# Designing a nanobody against a Zoogloea SMI1/KNR4 family protein

The target is an SMI1/KNR4 family protein from Zoogloea sp.

Target sequence: MPGNTAVEAAITRFGFYPLAPRAPRPTPDALRQQAAQAGIALPEAFIAFSSEHGAGAFEQRVGVALPAGCPLGPFFIVDILYAAGAPEDWDALALRDDTYDGRLPLAALPIATDPGGNLLLLTPESGAIYAWDHEHLELDDAALDHRVADLAADGVPVDEHDIDQLVLMWEERHPGQVANPTGHGNLYPVAESYEGLLGGMRVAG

Starting nanobody, numbered sequentially along the chain: QVQLQESGGGLVQAGGSLRLSCAASGNISSFPSMGWYRQAPGKEREFVAAISFRGWTMYADSVKGRFTISRDNAKNTVYLQMNSLKPEDTAVYYCASHPDGYWGQGTQVTVSS

Co-folded model of the target and the binder:
Amino acid sequence: MPGNTAVEAAITRFGFYPLAPRAPRPTPDALRQQAAQAGIALPEAFIAFSSEHGAGAFEQRVGVALPAGCPLGPFFIVDILYAAGAPEDWDALALRDDTYDGRLPLAALPIATDPGGNLLLLTPESGAIYAWDHEHLELDDAALDHRVADLAADGVPVDEHDIDQLVLMWEERHPGQVANPTGHGNLYPVAESYEGLLGGMRVAG
Amino acid sequence: QVQLQESGGGLVQAGGSLRLSCAASGNISSFPSMGWYRQAPGKEREFVAAISFRGWTMYADSVKGRFTISRDNAKNTVYLQMNSLKPEDTAVYYCASHPDGYWGQGTQVTVSS
Repeated sequence: MPGNTAVEAAITRFGFYPLAPRAPRPTPDALRQQAAQAGIALPEAFIAFSSEHGAGAFEQRVGVALPAGCPLGPFFIVDILYAAGAPEDWDALALRDDTYDGRLPLAALPIATDPGGNLLLLTPESGAIYAWDHEHLELDDAALDHRVADLAADGVPVDEHDIDQLVLMWEERHPGQVANPTGHGNLYPVAESYEGLLGGMRVAG
Repeated sequence: QVQLQESGGGLVQAGGSLRLSCAASGNISSFPSMGWYRQAPGKEREFVAAISFRGWTMYADSVKGRFTISRDNAKNTVYLQMNSLKPEDTAVYYCASHPDGYWGQGTQVTVSS
């Protein structure tokens, strides 16, 4: 059966290989059932990829474009593509529910990682794909203090606001550095769908 | 648990070289990336370089061509070779492993002009 043409073209063009080639892969129906038990719906293209190809990597150094000014660079470099129902280390569902439990925005599903530990996140509601900057998500005390001091130097009455308000105020004053449509300072839009993600891949250096 | 220990920092003149090491001990998962980050006084911590368990690398633009990250899997050690050092490279350099979120204590690098 023809699958998604953009997905299959990427598989062939960039030399995709599964990381666990002998591990059994679930059927599409088993994946739909597993996702329903976890309270989410998976896009059909991701289900098909997971069932037909599994988690893997590309022989070529490939990436997808990031928005201009993104601190992660001009490209998200795809080190590993995760899949639903893959062995534990590469199972997108186990990563969401166990490894990253409570850390991911938008109830999102990790579907790829770069060499630095950043993720591509698939949102279950829209199917949209975002790059997630894992280092920027958890402001440490020093980074937070810097932002608060910056606001205070600009005349903001920082003692009249809670921390969440101060983070948003700082981000509003620095829109070229942090702005993205999700309202999260560490998410950057990449694609409108899984098919769009794989269809947008290119050799990236 | 994973424990990370940096070494190799110090004082060096501009144009010089240093090699940082990060020795990891404990039970490292099969997919962690290992990375170097740096923080100058009064600034946010910034990414420097990373290497995946597959050996693929990623660099901040400010260090490309000057720094090289590598790993020795037999020793569970990651290295950062820093060449053509500049005063703006002065910072505390931290080693980290992801996604587990372990960090070393940091090693000071000071580049004098």

Every structure and outcome here is a computed prediction, untested by experiment.

## The CDR1 and CDR3 loops

The first mutant makes two swaps in the binder's CDR1, Ser30→Asp and Ser33→Pro. Ser30 hydrogen-bonds to target Asp89, while Ser33 grazes target residues 115–117. The pair is expected to weaken the complex greatly, and no reliable pose emerges. Asp30 may repel Asp89, and proline may distort the loop.

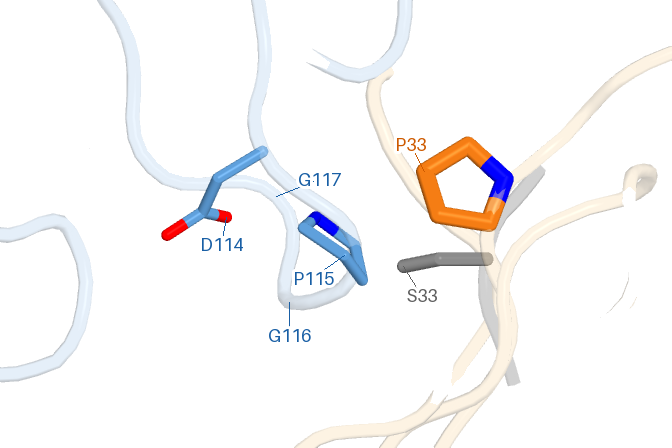
Ser33→Pro near target Pro115, Gly116 and Gly117, with the old side chain gray, the new one orange and target residues blue. In every panel, a dashed line is a polar contact in that particular model; some don't hold up in repeat predictions, and the text doesn't count them.

Next come Pro32→Asn, at a position without lasting contacts, and His98→Tyr in CDR3, where histidine rests against target His134. With these swaps, the complex is predicted to form more readily, and both carry forward. Tyr98 reaches target Gly116 and Gly117 as well as His134, while Asn32 finds no steady partner. The larger ring plausibly covers the exposed glycine backbone better, though either swap could contribute.

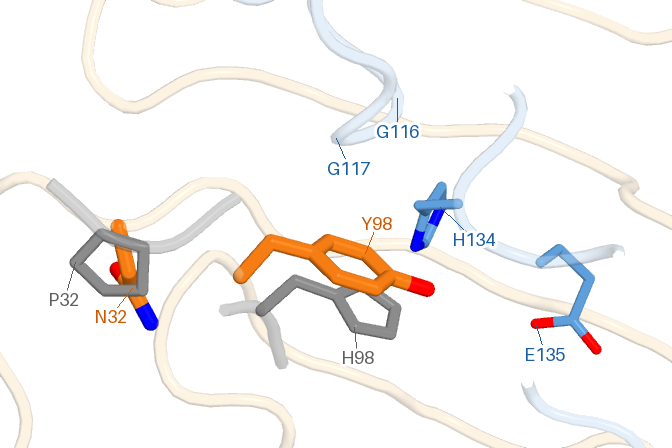
His98→Tyr and Pro32→Asn, with target Gly116, Gly117 and His134.

Ser33→Thr changes a residue skimming target Asp79, Asp114 and Pro115, and Pro99→Val changes one nestled against target Thr99 and Tyr100. With both in place, the binder is predicted to underperform the running best badly. Its placement becomes uncertain, perhaps because threonine crowds position 33 or CDR3 loses proline's rigidity.

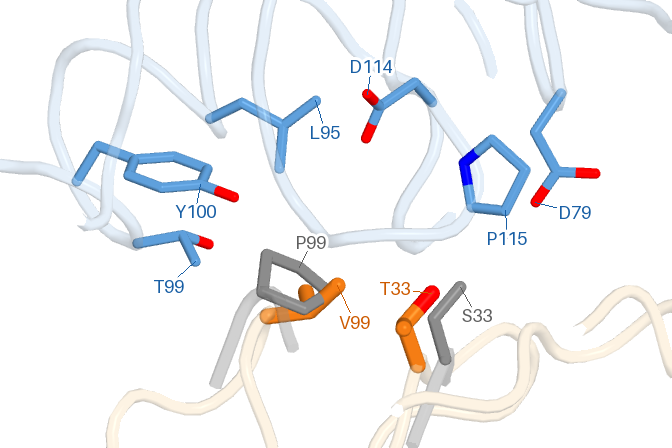
Pro99→Val and Ser33→Thr, with target Thr99, Tyr100 and Pro115.

## CDR2 and its neighbors

Ser52→Pro comes with Phe53→Asn. Ser52 hydrogen-bonds to target Asp79 and touches Pro115, while Phe53 leans on target Leu19 and Ile80. This binder is predicted to bind far more weakly than the running best, with no dependable pose. Proline cannot donate serine's hydrogen bond, which is one likely cost.

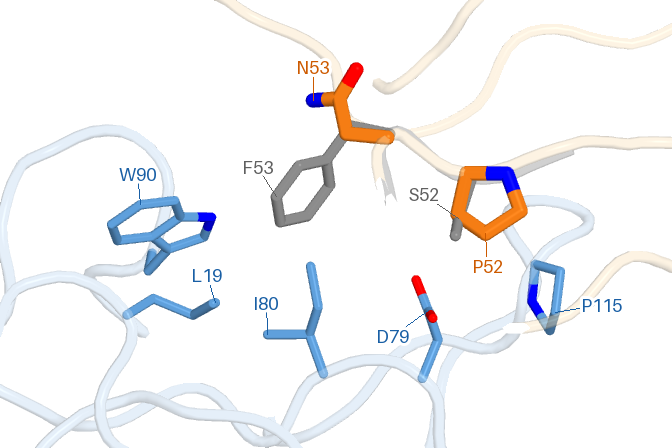
Phe53→Asn and Ser52→Pro laid onto the earlier design's pose, with target Leu19, Asp79 and Ile80.

Another mutant combines Ser29→Lys, Met58→Glu and Tyr98→Ser. Ser29 brushes target Asp89, Met58 lies against target Asp114 and Pro115, and Tyr98 covers the target's glycine pair and His134. Predicted binding drops sharply, and no clear pose remains. Putting an acid beside Asp114 and removing the ring could both hurt.

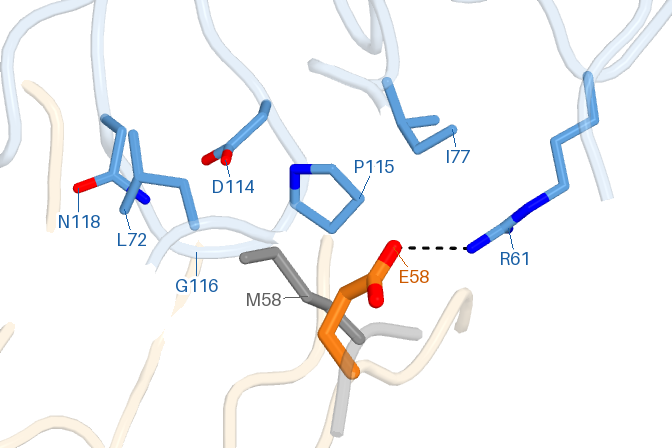
Met58→Glu, with target Arg61, Asp114 and Pro115.

Ser52→Ile, Met58→Glu and Tyr98→Pro alter the binder's contacts with target Asp79, Asp114–Pro115 and Gly116–Gly117, respectively. The trio is expected to weaken the complex severely. The pose shifts: Glu58 forms a salt bridge with target Arg61, but Ile52 loses the bond to Asp79 and Pro98 hardly reaches the target. One new charge pair apparently cannot repay those losses.

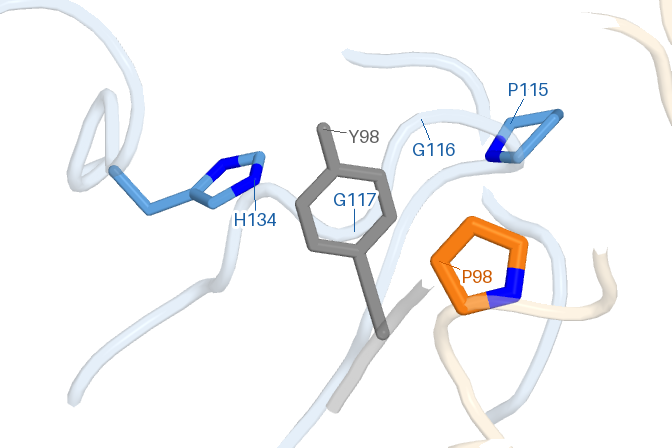
Tyr98→Pro, with target Pro115, Gly116, Gly117 and His134.

Ser52→Asn and Met58→Gln put amides in place of the two CDR2 side chains that touch target Pro115. The modelled complex forms much less readily and has no settled pose. Asparagine may be too large for serine's spot, and glutamine offers Pro115 less nonpolar surface than methionine does.

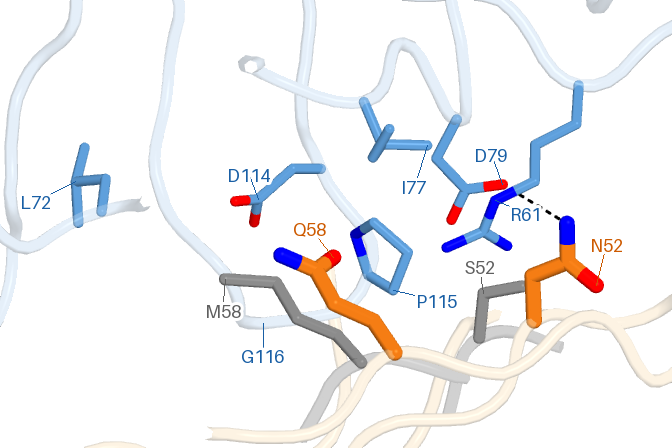
Met58→Gln and Ser52→Asn, with target Asp79, Asp114 and Pro115.

Ser33→Val, at the lightly touching CDR1 position, accompanies Arg54→Asn. Arg54 salt-bridges to target Asp79 and hydrogen-bonds to target Tyr17 and the backbone of Phe58 and Asp79. This mutant is predicted to fall far short of the running best, without a convincing pose. Asparagine probably lacks the reach and charge to sustain that network, and valine may add crowding.

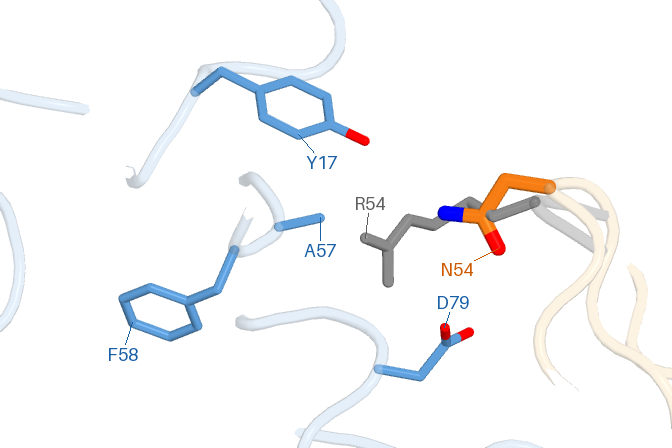
Arg54→Asn laid onto the earlier design's pose, with target Tyr17, Phe58 and Asp79.

Ser29→Tyr, Arg54→Pro and Trp56→Phe change the serine near target Asp89, the same arginine, and a tryptophan spread over target Glu59, Gln60 and Arg61. The binder is predicted to bind much more weakly, and its position is unresolved. Losing the Asp79 salt bridge is again a suspect, along with the smaller ring at 56.

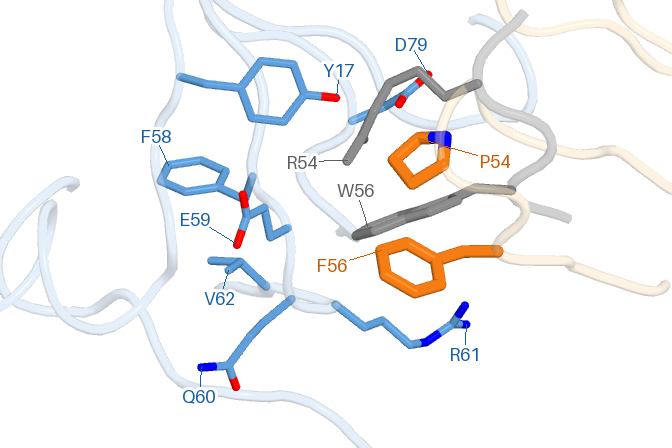
Trp56→Phe and Arg54→Pro, with target Gln60, Arg61 and Asp79.

## CDR3 and the rim of the interface

Phe31→Ile replaces a ring touching target Trp90, and Gly101→Asp adds a side chain where there is no steady contact. Predicted binding goes up, making this the running best. Asp101 forms a salt bridge with target Arg103 and a hydrogen bond with His134, while Ile31 and binder Phe53 lose touch with the target. Matching the arginine's charge is the likelier source of the gain.

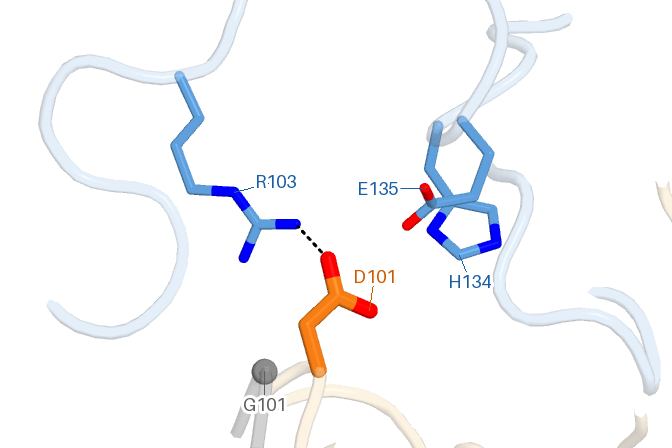
Gly101→Asp, with target Arg103, His134 and Glu135.

Met34→Tyr changes a residue with no regular target partner, and Thr57→Leu changes one whose backbone hydrogen-bonds to target Arg61. The swaps are expected to weaken the complex. Leu57 keeps the backbone bond and Tyr34 gains nothing. Contacts elsewhere come and go without clearly explaining the decline.

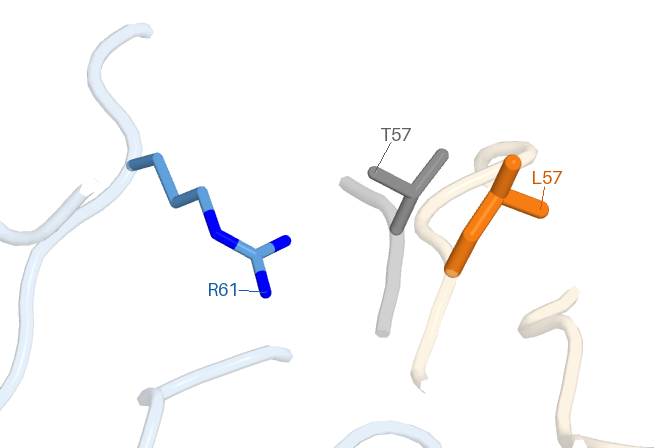
Thr57→Leu, with target Arg61.

Ile28→Thr and Phe53→Val, both now without stable contacts, join Asp100→Pro, where the aspartate just grazes target Thr99. The complex is predicted to form more readily, and all three carry forward. Pro100 settles against Thr99, while binder Ser30 and Asn32 gain hydrogen bonds to target Asp89 and Asp79. Proline may stiffen CDR3 usefully, but its effect is not isolated.

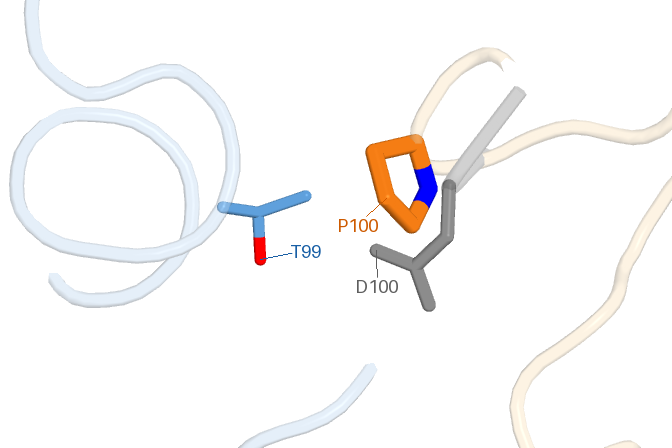
Asp100→Pro, with target Thr99.

Met58→Gln comes with two reversions, Pro100→Asp and Asp101→Gly. The outgoing residues touch target Asp114 and Pro115, Thr99, and Arg103 and His134, respectively. This mutant is predicted to underperform the running best. Gln58 hydrogen-bonds to target Asp114 and the Gly116 backbone, but Asp100 loosens from Thr99 and the Arg103 salt bridge disappears. The CDR3 losses may outweigh the new bonds.

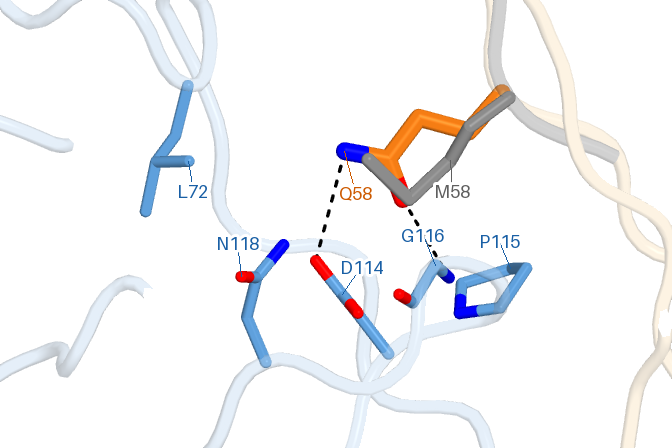
Met58→Gln, with target Asp114, Pro115 and Gly116.

## Around target Asp79 and His134

Asn32→Pro, Tyr98→His and Asp101→Gly restore three starting residues. Asn32 contacts target Asp79 and Ile80, while Tyr98 and Asp101 both meet target His134. The binder is predicted to bind far more weakly than the running best. The pose shifts, those contacts vanish, and binder Ser52 also lets go of Asp79. Weakening both patches at once probably lets the nanobody slide.

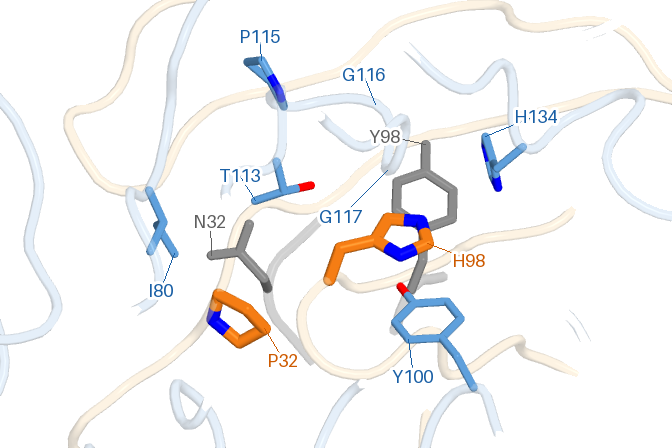
Tyr98→His and Asn32→Pro, with target Ile80, Gly116, Gly117 and His134.

Ser52→Gly removes the hydroxyl bonded to target Asp79, and Tyr98→Arg replaces the ring over target Gly116, Gly117 and His134. Predicted binding goes down. Arg98 still touches Gly117 and hydrogen-bonds to His134, but Gly52 only skims the surface, and binder Asn32 also loses Asp79. The missing hydroxyl looks the likelier cause.

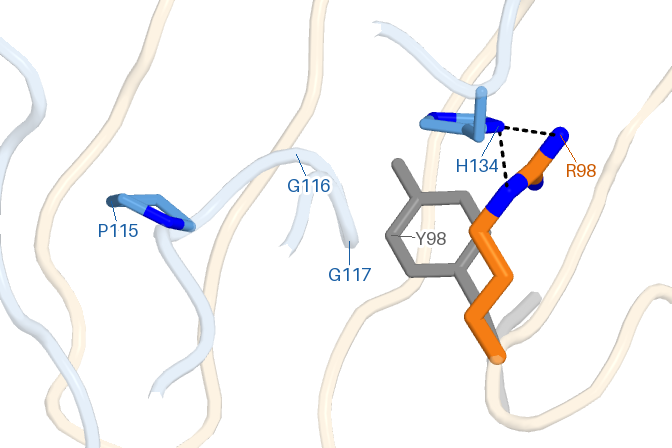
Tyr98→Arg, with target Gly116, Gly117 and His134.

Tyr98→Arg appears again, now with Ile51→Val at a residue brushing target Pro115. The pair is expected to leave the complex about as strong, so the running best stays. Arg98 makes the same contacts as in the previous mutant, and Val51 remains marginal. Arginine thus seems tolerated, which points further to Ser52→Gly as the earlier problem.

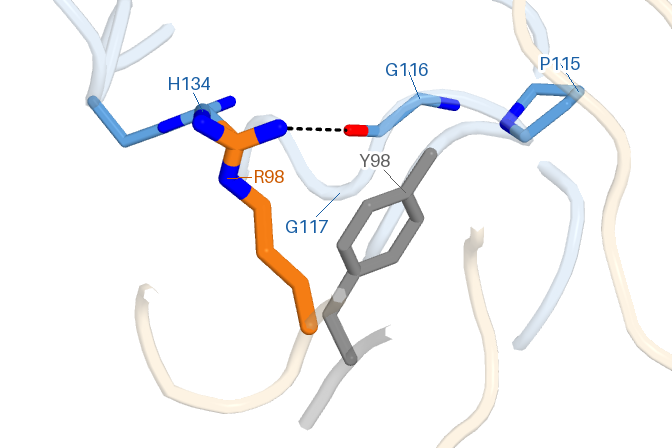
Tyr98→Arg, with target Pro115, Gly117 and His134.

Asn32→Ala and Ser33→Tyr replace residues hydrogen-bonded to target Asp79 and the Pro115 backbone, respectively. The modelled complex forms far less readily. Tyr33 bonds to Asp79 and presses against target residues 113–115, but Ala32 makes no lasting contact and binder Ser52 loses both its partners. The bulky ring appears to displace a useful neighbor.

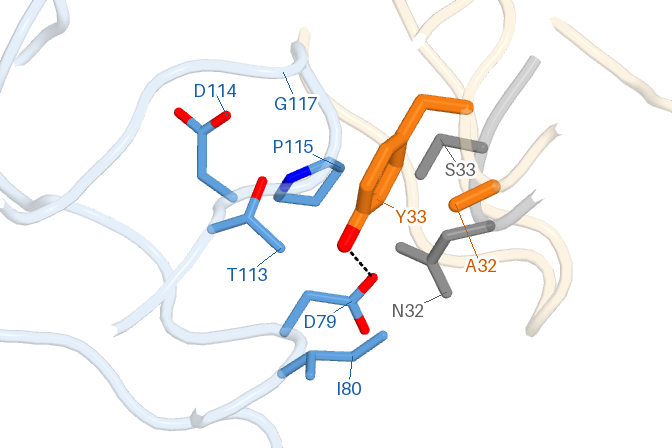
Ser33→Tyr and Asn32→Ala, with target Asp79, Asp114 and Pro115.

## What this target wants

The best design overall carries Ile28→Thr, Phe31→Ile, Pro32→Asn, Phe53→Val, His98→Tyr, Asp100→Pro and Gly101→Asp. It is predicted to bind far better than the start, with a confidently modelled interface.

Final sequence: QVQLQESGGGLVQAGGSLRLSCAASGNTSSINSMGWYRQAPGKEREFVAAISVRGWTMYADSVKGRFTISRDNAKNTVYLQMNSLKPEDTAVYYCASYPPDYWGQGTQVTVSS

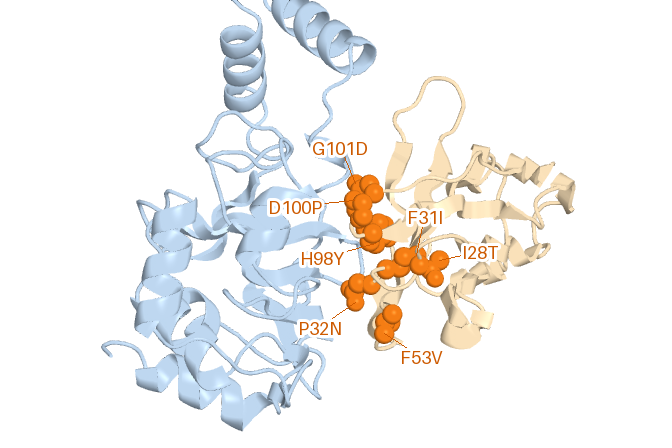
The whole final complex, with the target pale blue, the binder pale orange and side chains that differ from the start as orange spheres.

The predictions favor surrounding target Asp79 with hydrogen-bond donors: binder Asn32, Ser52 and the positively charged Arg54. Around target Pro115, they favor small serines at 33 and 52, with the larger Trp56 and Met58 supplying nonpolar contact. Binder Ser30 adds a hydrogen bond to target Asp89.

In CDR3, they favor a large side chain at 98, tyrosine or possibly arginine, against target Gly117 and His134. Prolines at 99 and 100 suit target Tyr100 and Thr99, and an aspartate at 101 complements target Arg103. Framework residues Tyr37, Arg45 and Trp103 complete this side by meeting target Glu135.

The predictions argue against adding bulk at 33, replacing Ser52 or Arg54, putting glutamate or glutamine at 58, and shrinking 98 or 101. Every mutant combines several swaps, so these preferences are inferences, firmest where the same pattern recurs.